User: The target is the rubrerythrin diiron-binding domain, or a domain-containing stretch, of a protein from a candidate division WOR-3 bacterium. The binder is an 81-residue minibinder.

Target sequence: MTTDSEILAGLRDAILTEHTGSSFYTIAAENTEDPKGREVFRMLAAEEDLHQRYLKKQYALIAGGRDPDPLAVSDTAALLEGDSPVFSTGIRDRIADAHREMTVLSVGLQLELNTISRYRELAERAGRPGLREFYDQLRTWEEGHARALERQSRLLREAYWDAAGFAPF

Starting binder: DILRRMRQEFMPYLDPDQREEIEDLVERLERNINSPELIEMFFAIFAIAVESFSPKNDKKAVKRVMKFLKEIREDIEELDD

Predicted starting complex, target first:
């Protein structure tokens, strides 16, 4: 049986995880010159910020002896799973920008994979069915983000190889 | 171990007050987080921000990183109640 202290410790970890993600995507947006890339990072930052604020509310509720509210869901991950590249076709003319954006996508993917692992562990140790479902919903949400970032990283690498004139023989 | 990596890779680009804040934050993170992976991701953000400074003097990027550090510290203090 998970104690309230363990539940609050898990929520603290989740809050800091979401805050870190929001800050990463904010910094990424500020350092990305490609307009499509900037817009996507701003959307991801806003979504992580909503998760952070929602988790803080749940922390306060549980610390006060109440049950958590259900998670409100955003469709940003579905937009990123769409068929359009995150970065515009003009990225081929901006090789230096491509290096920066590839690094940002790689770090972002690592952040999402670590978040997925953390929420899986929190769900396994939740001790309450409602709380376990809550963490499973967050995990599934972040899995969508990871898939979208992975796809965009692949598309950017292919565009970068074309622009650099480096192609497999 | 985390503090050693910060001293080697990030802190040379900061003034002494910023360095002290990072050291305090790292200690709070290590006491309050069960996720070494999250701590490493935090330092990856700093590494990217530092690389962004090198080609240009980007005071805005430094301000964003310091704002992030302040916000995390405030979260830890709020959640330590």
């Amino acid at each position: 049986m998970t104690t309230d202290s363990e539940i609050l410790a898990g929520l603290r970890d989740a809050i800091l995880t979401e805050h870190t993600g929001s800050s990463f995507y904010t910094i990424a947006a500020e350092n990305t010159e490609d307009p499509k890339g900037r817009e996507v990072f701003r959307m991801l930052a806003a979504e992580e910020d909503l998760h952070q604020r929602y988790l803080k509310k749940q922390y306060a509720l549980i610390a006060g002896g109440r049950d958590p509210d259900p998670l409100a869901v955003s469709d940003t991950a579905a937009l990123l799973e769409g068929d359009s590249p995150v970065f515009s076709t003009g990225i081929r003319d901006r090789i230096a920008d491509a290096h920066r954006e590839m690094t940002v996508l790689s770090v972002g993917l690592q952040l999402e994979l670590n978040t997925i692992s953390r929420y899986r562990e929190l769900a396994e140790r939740a001790g309450r069915p409602g709380l376990r479902e809550f963490y499973d919903q967050l995990r599934t949400w972040e899995e969508g983000h990871a898939r979208a970032l992975e796809r965009q990283s692949r598309l950017l690498r292919e565009a970068y190889w074309d622009a650099a004139g480096f192609a497999p023989f | 171990d985390i503090l050693r990596r910060m001293r080697q890779e990030f802190m040379p680009y900061l003034d002494p007050d910023q360095r002290e804040e990072i050291e305090d934050l790292v200690e709070r993170l290590e006491r309050n987080i069960n996720s070494p992976e999250l701590i490493e991701m935090f330092f990856a953000i700093f590494a990217i921000a530092v690389e962004s400074f090198s080609p240009k003097n980007d005071k805005k990027a430094v301000k964003r990183v310091m704002k992030f550090l302040k916000e995390i510290r405030e979260d830890i203090e709020e959640l330590d109640d």

What is the site like?

Reply: It is a helical surface, with nonpolar target residues such as L16, F24 and L111 among polar ones such as H19, K56 and R118. The binder meets it mainly through helices 3 and 4. All structures and binding outcomes here come from a prediction model, not from measurement.

User: What does I to N at position 48, in binder helix 3, do?

Reply: This mutant is expected to be a much weaker binder. I48 packs against target F24, whereas with asparagine the model cannot place the binder reliably. A polar amide is probably a poor partner for that aromatic ring. The starting design remains the parent, the best so far on which each mutant is built.

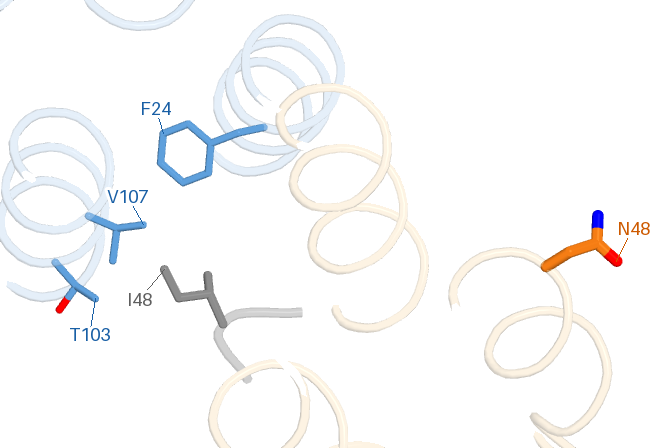
I to N at position 48, overlaid on the parent's pose near target F24, T103 and V107, with the old side chain gray, the new one orange and target residues blue. The close-ups each come from a single predicted structure, whose polar contacts are dashed; the text counts only contacts that most of the models share.

User: What about E to P at position 37 with L to N at position 38, both in helix 3?

Reply: The pair is expected to give a weaker binder and is dropped. In the parent, E37 forms a salt bridge with target R118 and rests on N114, while L38 packs against target L16 and T17. The mutant has no dependable pose. Losing either the charge or the nonpolar packing could be responsible.

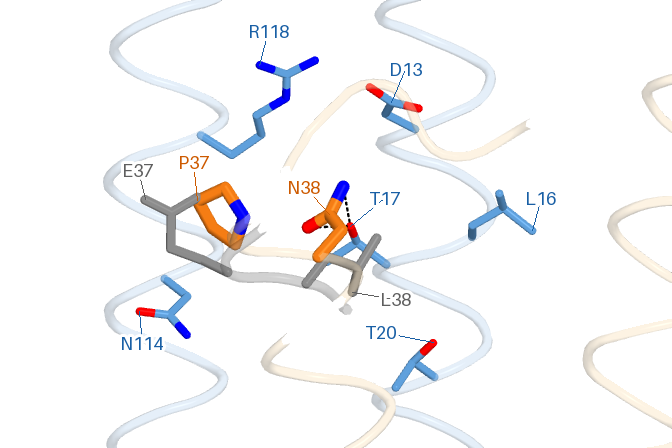
The swaps at positions 37 and 38, with target L16, T17, N114 and R118.

User: And N to W at position 32, in helix 2?

Reply: A stronger binder is expected, and it becomes the parent. N32 only grazes target R12, but tryptophan lies against both R12 and L16. Its broad ring plausibly covers nonpolar surface that asparagine cannot reach. Elsewhere, binder I48 gains target A28 and V104, while binder I76 leaves target L16.

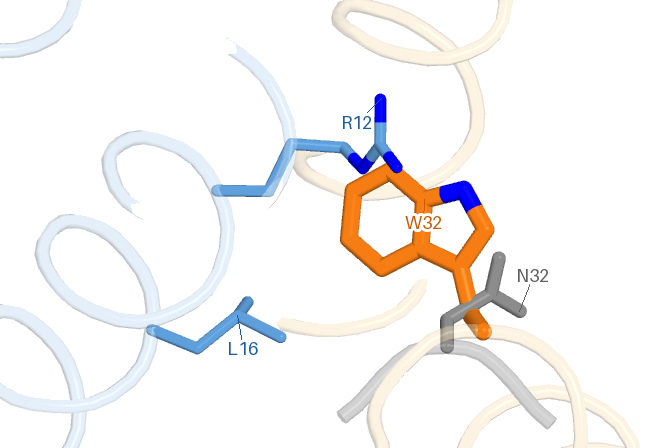
N to W at position 32, beside target R12 and L16.

User: How do L to I at position 38 and M to V at position 41 fare in helix 3?

Reply: Together they are expected to make a much weaker binder, so the parent stays. Where L38 packs on target L16 and T17, isoleucine merely brushes D13, T17 and T20. Valine keeps methionine's contact with target L111 but trades T17 and N114 for T20. Both new side chains branch near the backbone, which may suit this helix poorly, though neither can be blamed alone.

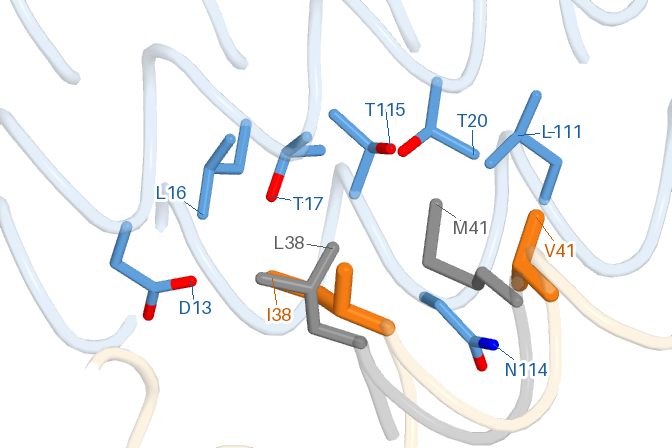
The swaps at positions 38 and 41, with target L16, T17, T20 and L111.

User: Take E to A at position 37 with L to V at position 79, in helix 4.

Reply: That mutant is expected to bind far more weakly and is discarded. Its pose is uncertain. E37 has only glancing contacts in this parent, while L79 packs against target R12, I15 and Y59 and makes a backbone hydrogen bond to Y59. That makes the shorter valine a suspect, without proving it.

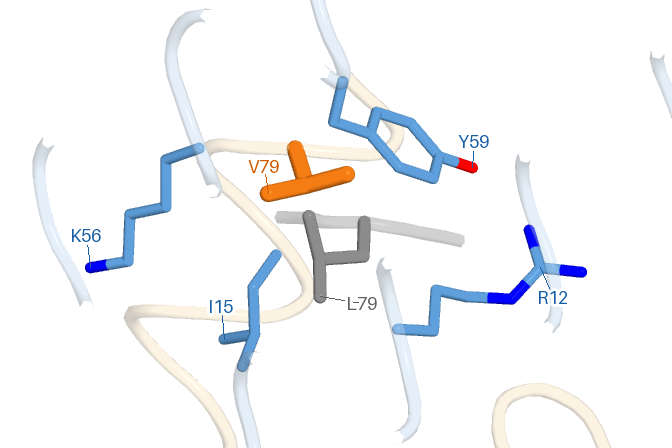
L to V at position 79, near target R12, I15, K56 and Y59.

User: What comes of F to A at position 42 with S to I at position 52, both in helix 3?

Reply: The result is expected to be a stronger binder and takes over as parent. Alanine still touches target T20, as phenylalanine does. S52 hydrogen-bonds to target N31, whereas isoleucine packs against R100, T103 and V104, plausibly a good home for a nonpolar side chain. The whole pose shifts too, bringing binder W32 onto target I15, so the credit cannot be assigned to one swap.

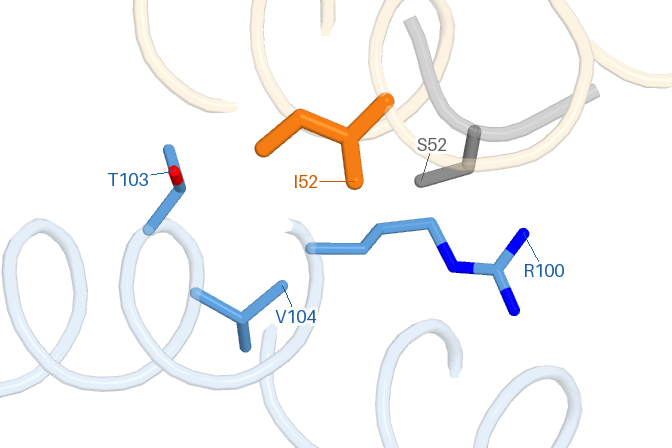
S to I at position 52, with the old binder overlaid on the new pose by target R100, T103 and V104.

User: Suppose helix 4 gets D to Y at position 75 and L to V at position 79.

Reply: Expect a much weaker binder, which is not kept. D75 has a salt bridge with target K56 and a hydrogen bond to H19. Tyrosine gives up both, instead packing on target I15 and K56 and bonding to Q52. Valine keeps leucine's contact with target Y59 but loses K56. Both mutants carrying V79 fare badly, although each has a second swap.

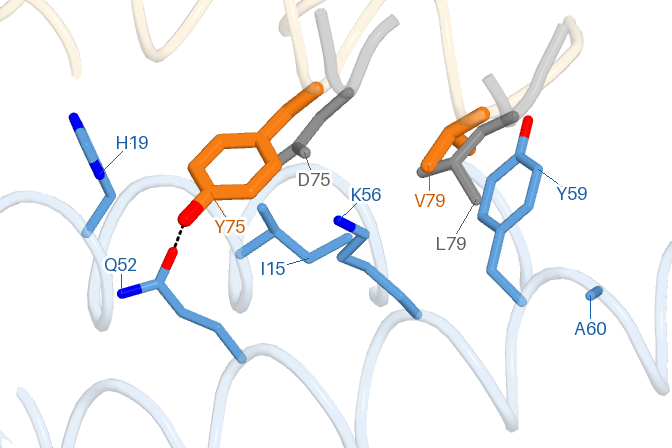
The swaps at positions 75 and 79, with target I15, H19, Q52, K56 and Y59.

User: How about N to A at position 34, in a loop, with R to Q at position 64, in helix 4?

Reply: This one is expected to be a stronger binder, and both swaps carry forward. Alanine retains the backbone hydrogen bond to target D13 but loses asparagine's side-chain bond and its contact with A9. Glutamine gives up arginine's salt bridge with target E30, keeps I27 and adds T26. These contacts do not readily explain the gain.

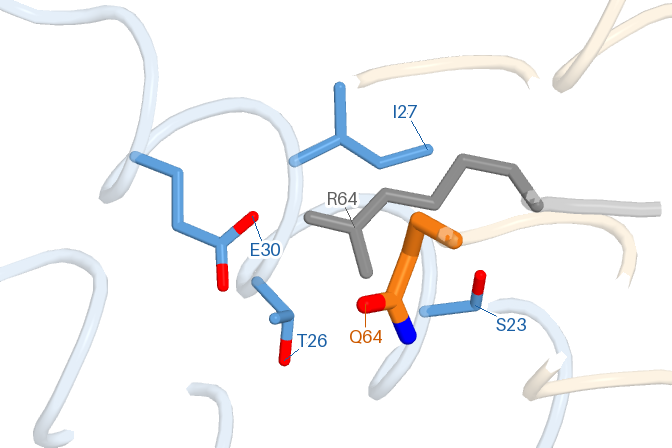
R to Q at position 64, near target T26, I27 and E30.

User: What about A to H at position 34 with E to A at position 71, in helix 4?

Reply: Binding is expected to be about the same, so the parent stands. Histidine adds contact with target A9, and the backbone bond to D13 persists, as it does with asparagine and alanine. That bond seems indifferent to the side chain. Position 71 only skims target H19 either way.

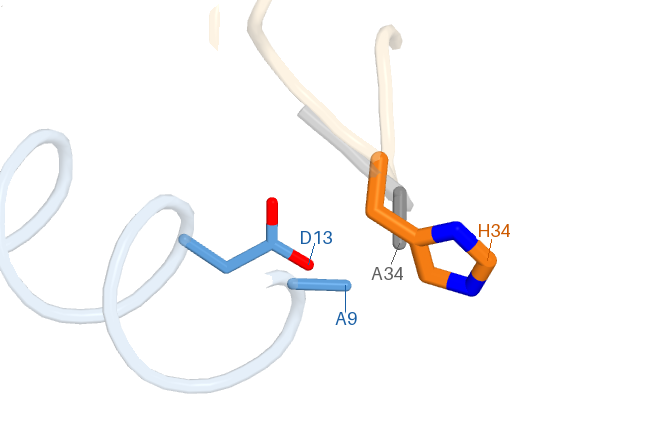
A to H at position 34, beside target A9 and D13.

User: And W to V at position 32 with S to D at position 35, in the loop?

Reply: The mutant is expected to be a weaker binder and is set aside. Valine keeps the backbone bond to target R12 but loses tryptophan's packing there. Aspartate gains a salt bridge with target R118 yet loses serine's side-chain bond to D13, placing like charges close together. Either swap could hurt, though losing the ring fits the earlier gain from W32.

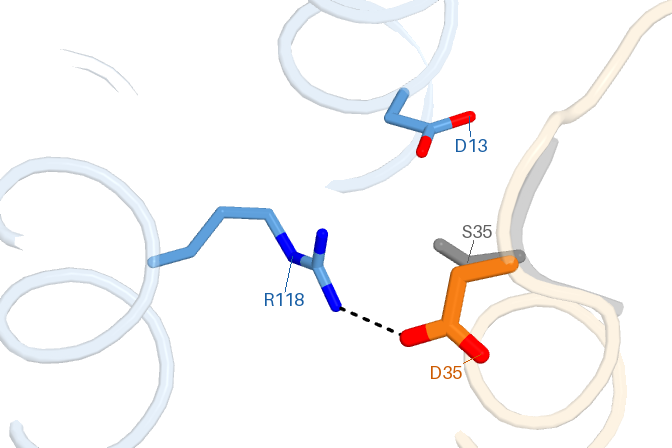
S to D at position 35, with target D13 and R118.

User: What does A to V at position 49 do in helix 3?

Reply: It is expected to make neither a stronger nor a weaker binder, and is not adopted. Both residues pack against target F24 and I27, so the extra bulk finds no new partner.

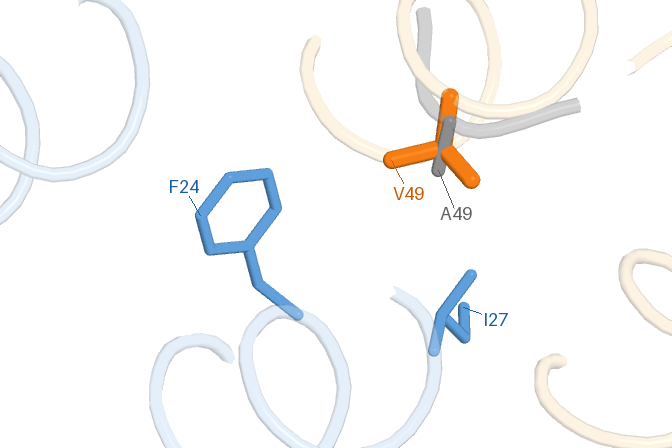
A to V at position 49, against target F24 and I27.

User: What about E to R at position 71?

Reply: Expected binding is essentially unchanged, and the parent stays. Glutamate hardly reaches target H19, while arginine packs on it, forms a salt bridge with target D49 and hydrogen-bonds to Q52. The cost of pulling these groups out of water may offset the new bonds.

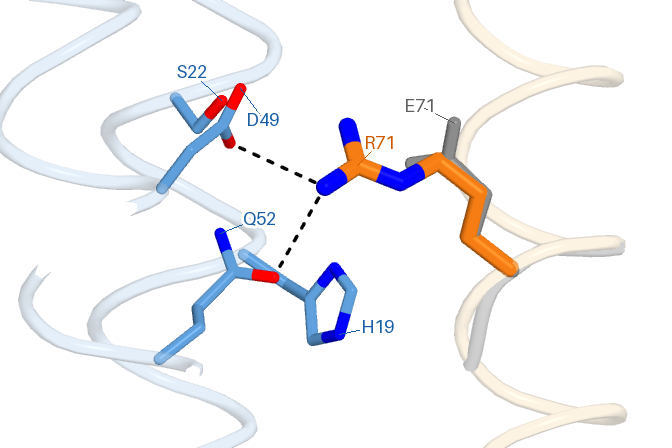
E to R at position 71, near target H19, D49 and Q52.

User: How do F to R at position 68 and I to L at position 72 do in helix 4?

Reply: They are expected to yield a stronger binder, which becomes the parent. F68 packs against target L16, H19 and S23. Arginine leaves L16 but keeps the others, adding hydrogen bonds to target H19, S22 and S23 and a salt bridge with D49. Leucine keeps isoleucine's contact with target H19 and loses L16. Binder Q64 also gains bonds to target E30 and N31. Arginine seems well matched to this polar patch, although it is not tested alone.

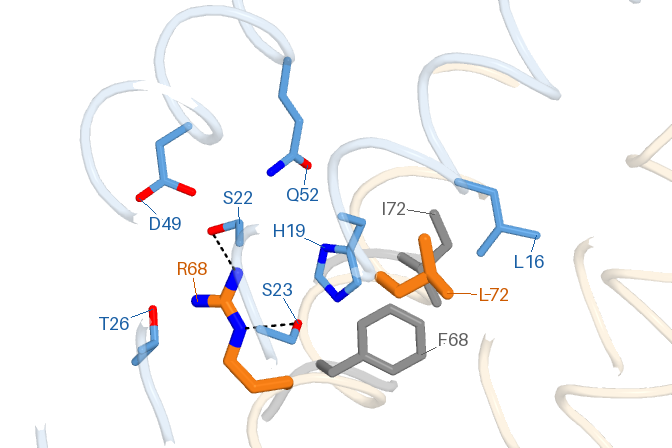
The swaps at positions 68 and 72, with target H19, S22, S23 and D49.

User: And M to D at position 41?

Reply: Little change in binding is expected, so methionine stays. In this parent it only brushes target N114, and aspartate makes no lasting contact. The position apparently matters little in the current pose.

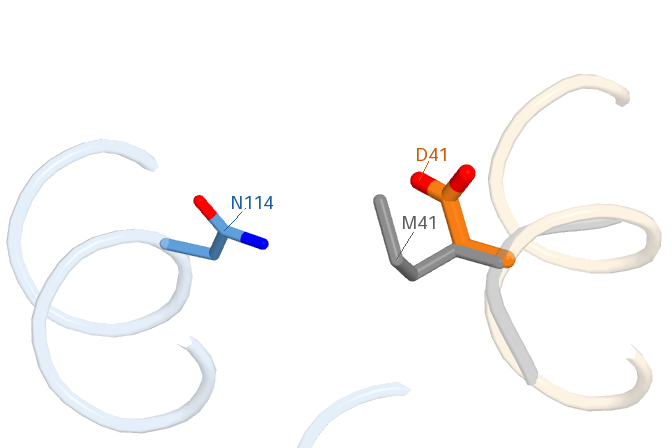
M to D at position 41, near target N114.

User: What about A to L at position 49 with D to S at position 80, in the terminal loop?

Reply: The mutant is expected to bind about as well as the parent and is not kept. Leucine adds target I27 to alanine's contact with F24, but binder F53 loses I27, perhaps an even trade. Neither residue at position 80 steadily touches the target.

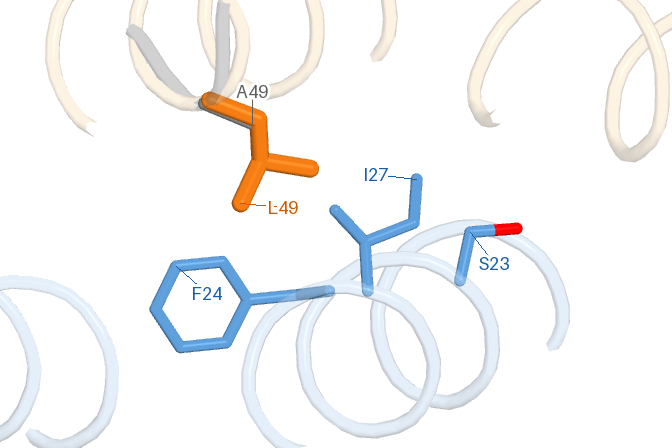
A to L at position 49, near target F24 and I27.

User: Which design is best overall?

Reply: The parent carrying W32, A34, A42, I52, Q64, R68 and L72. It is expected to be a much stronger binder than the start, and its interface is confidently predicted.

Final binder: DILRRMRQEFMPYLDPDQREEIEDLVERLERWIASPELIEMAFAIFAIAVEIFSPKNDKKAVKQVMKRLKELREDIEELDD

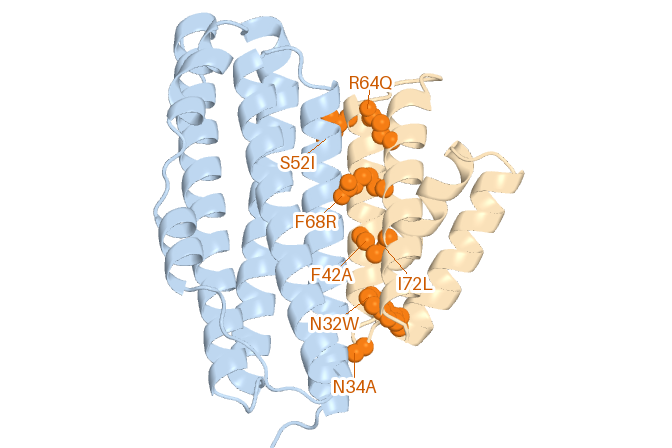
The final complex, with the target pale blue, the binder pale orange and side chains differing from the start as orange spheres.

User: What does this target want from a binder?

Reply: The predictions favor a large aromatic at binder position 32, against target R12 and I15, followed by a loop whose backbone and S35 bond to target D13. Helix 3 supplies nonpolar packing, with binder I45, A49, I52 and F53 covering the surface around target F24, I27, V104 and L111. Helix 4 suits a more polar set: Q64 by target E30 and N31, R68 by target S22, S23 and D49, and D75 by target K56, with L79 resting on target Y59.

They disfavor asparagine at binder position 48, at least in the starting pose. Replacing binder E37, L38 or D75, or shortening L79, also looks risky, though that evidence comes from paired swaps. Extra bulk at binder position 49 and extra polar bonds from position 71 bring no predicted gain.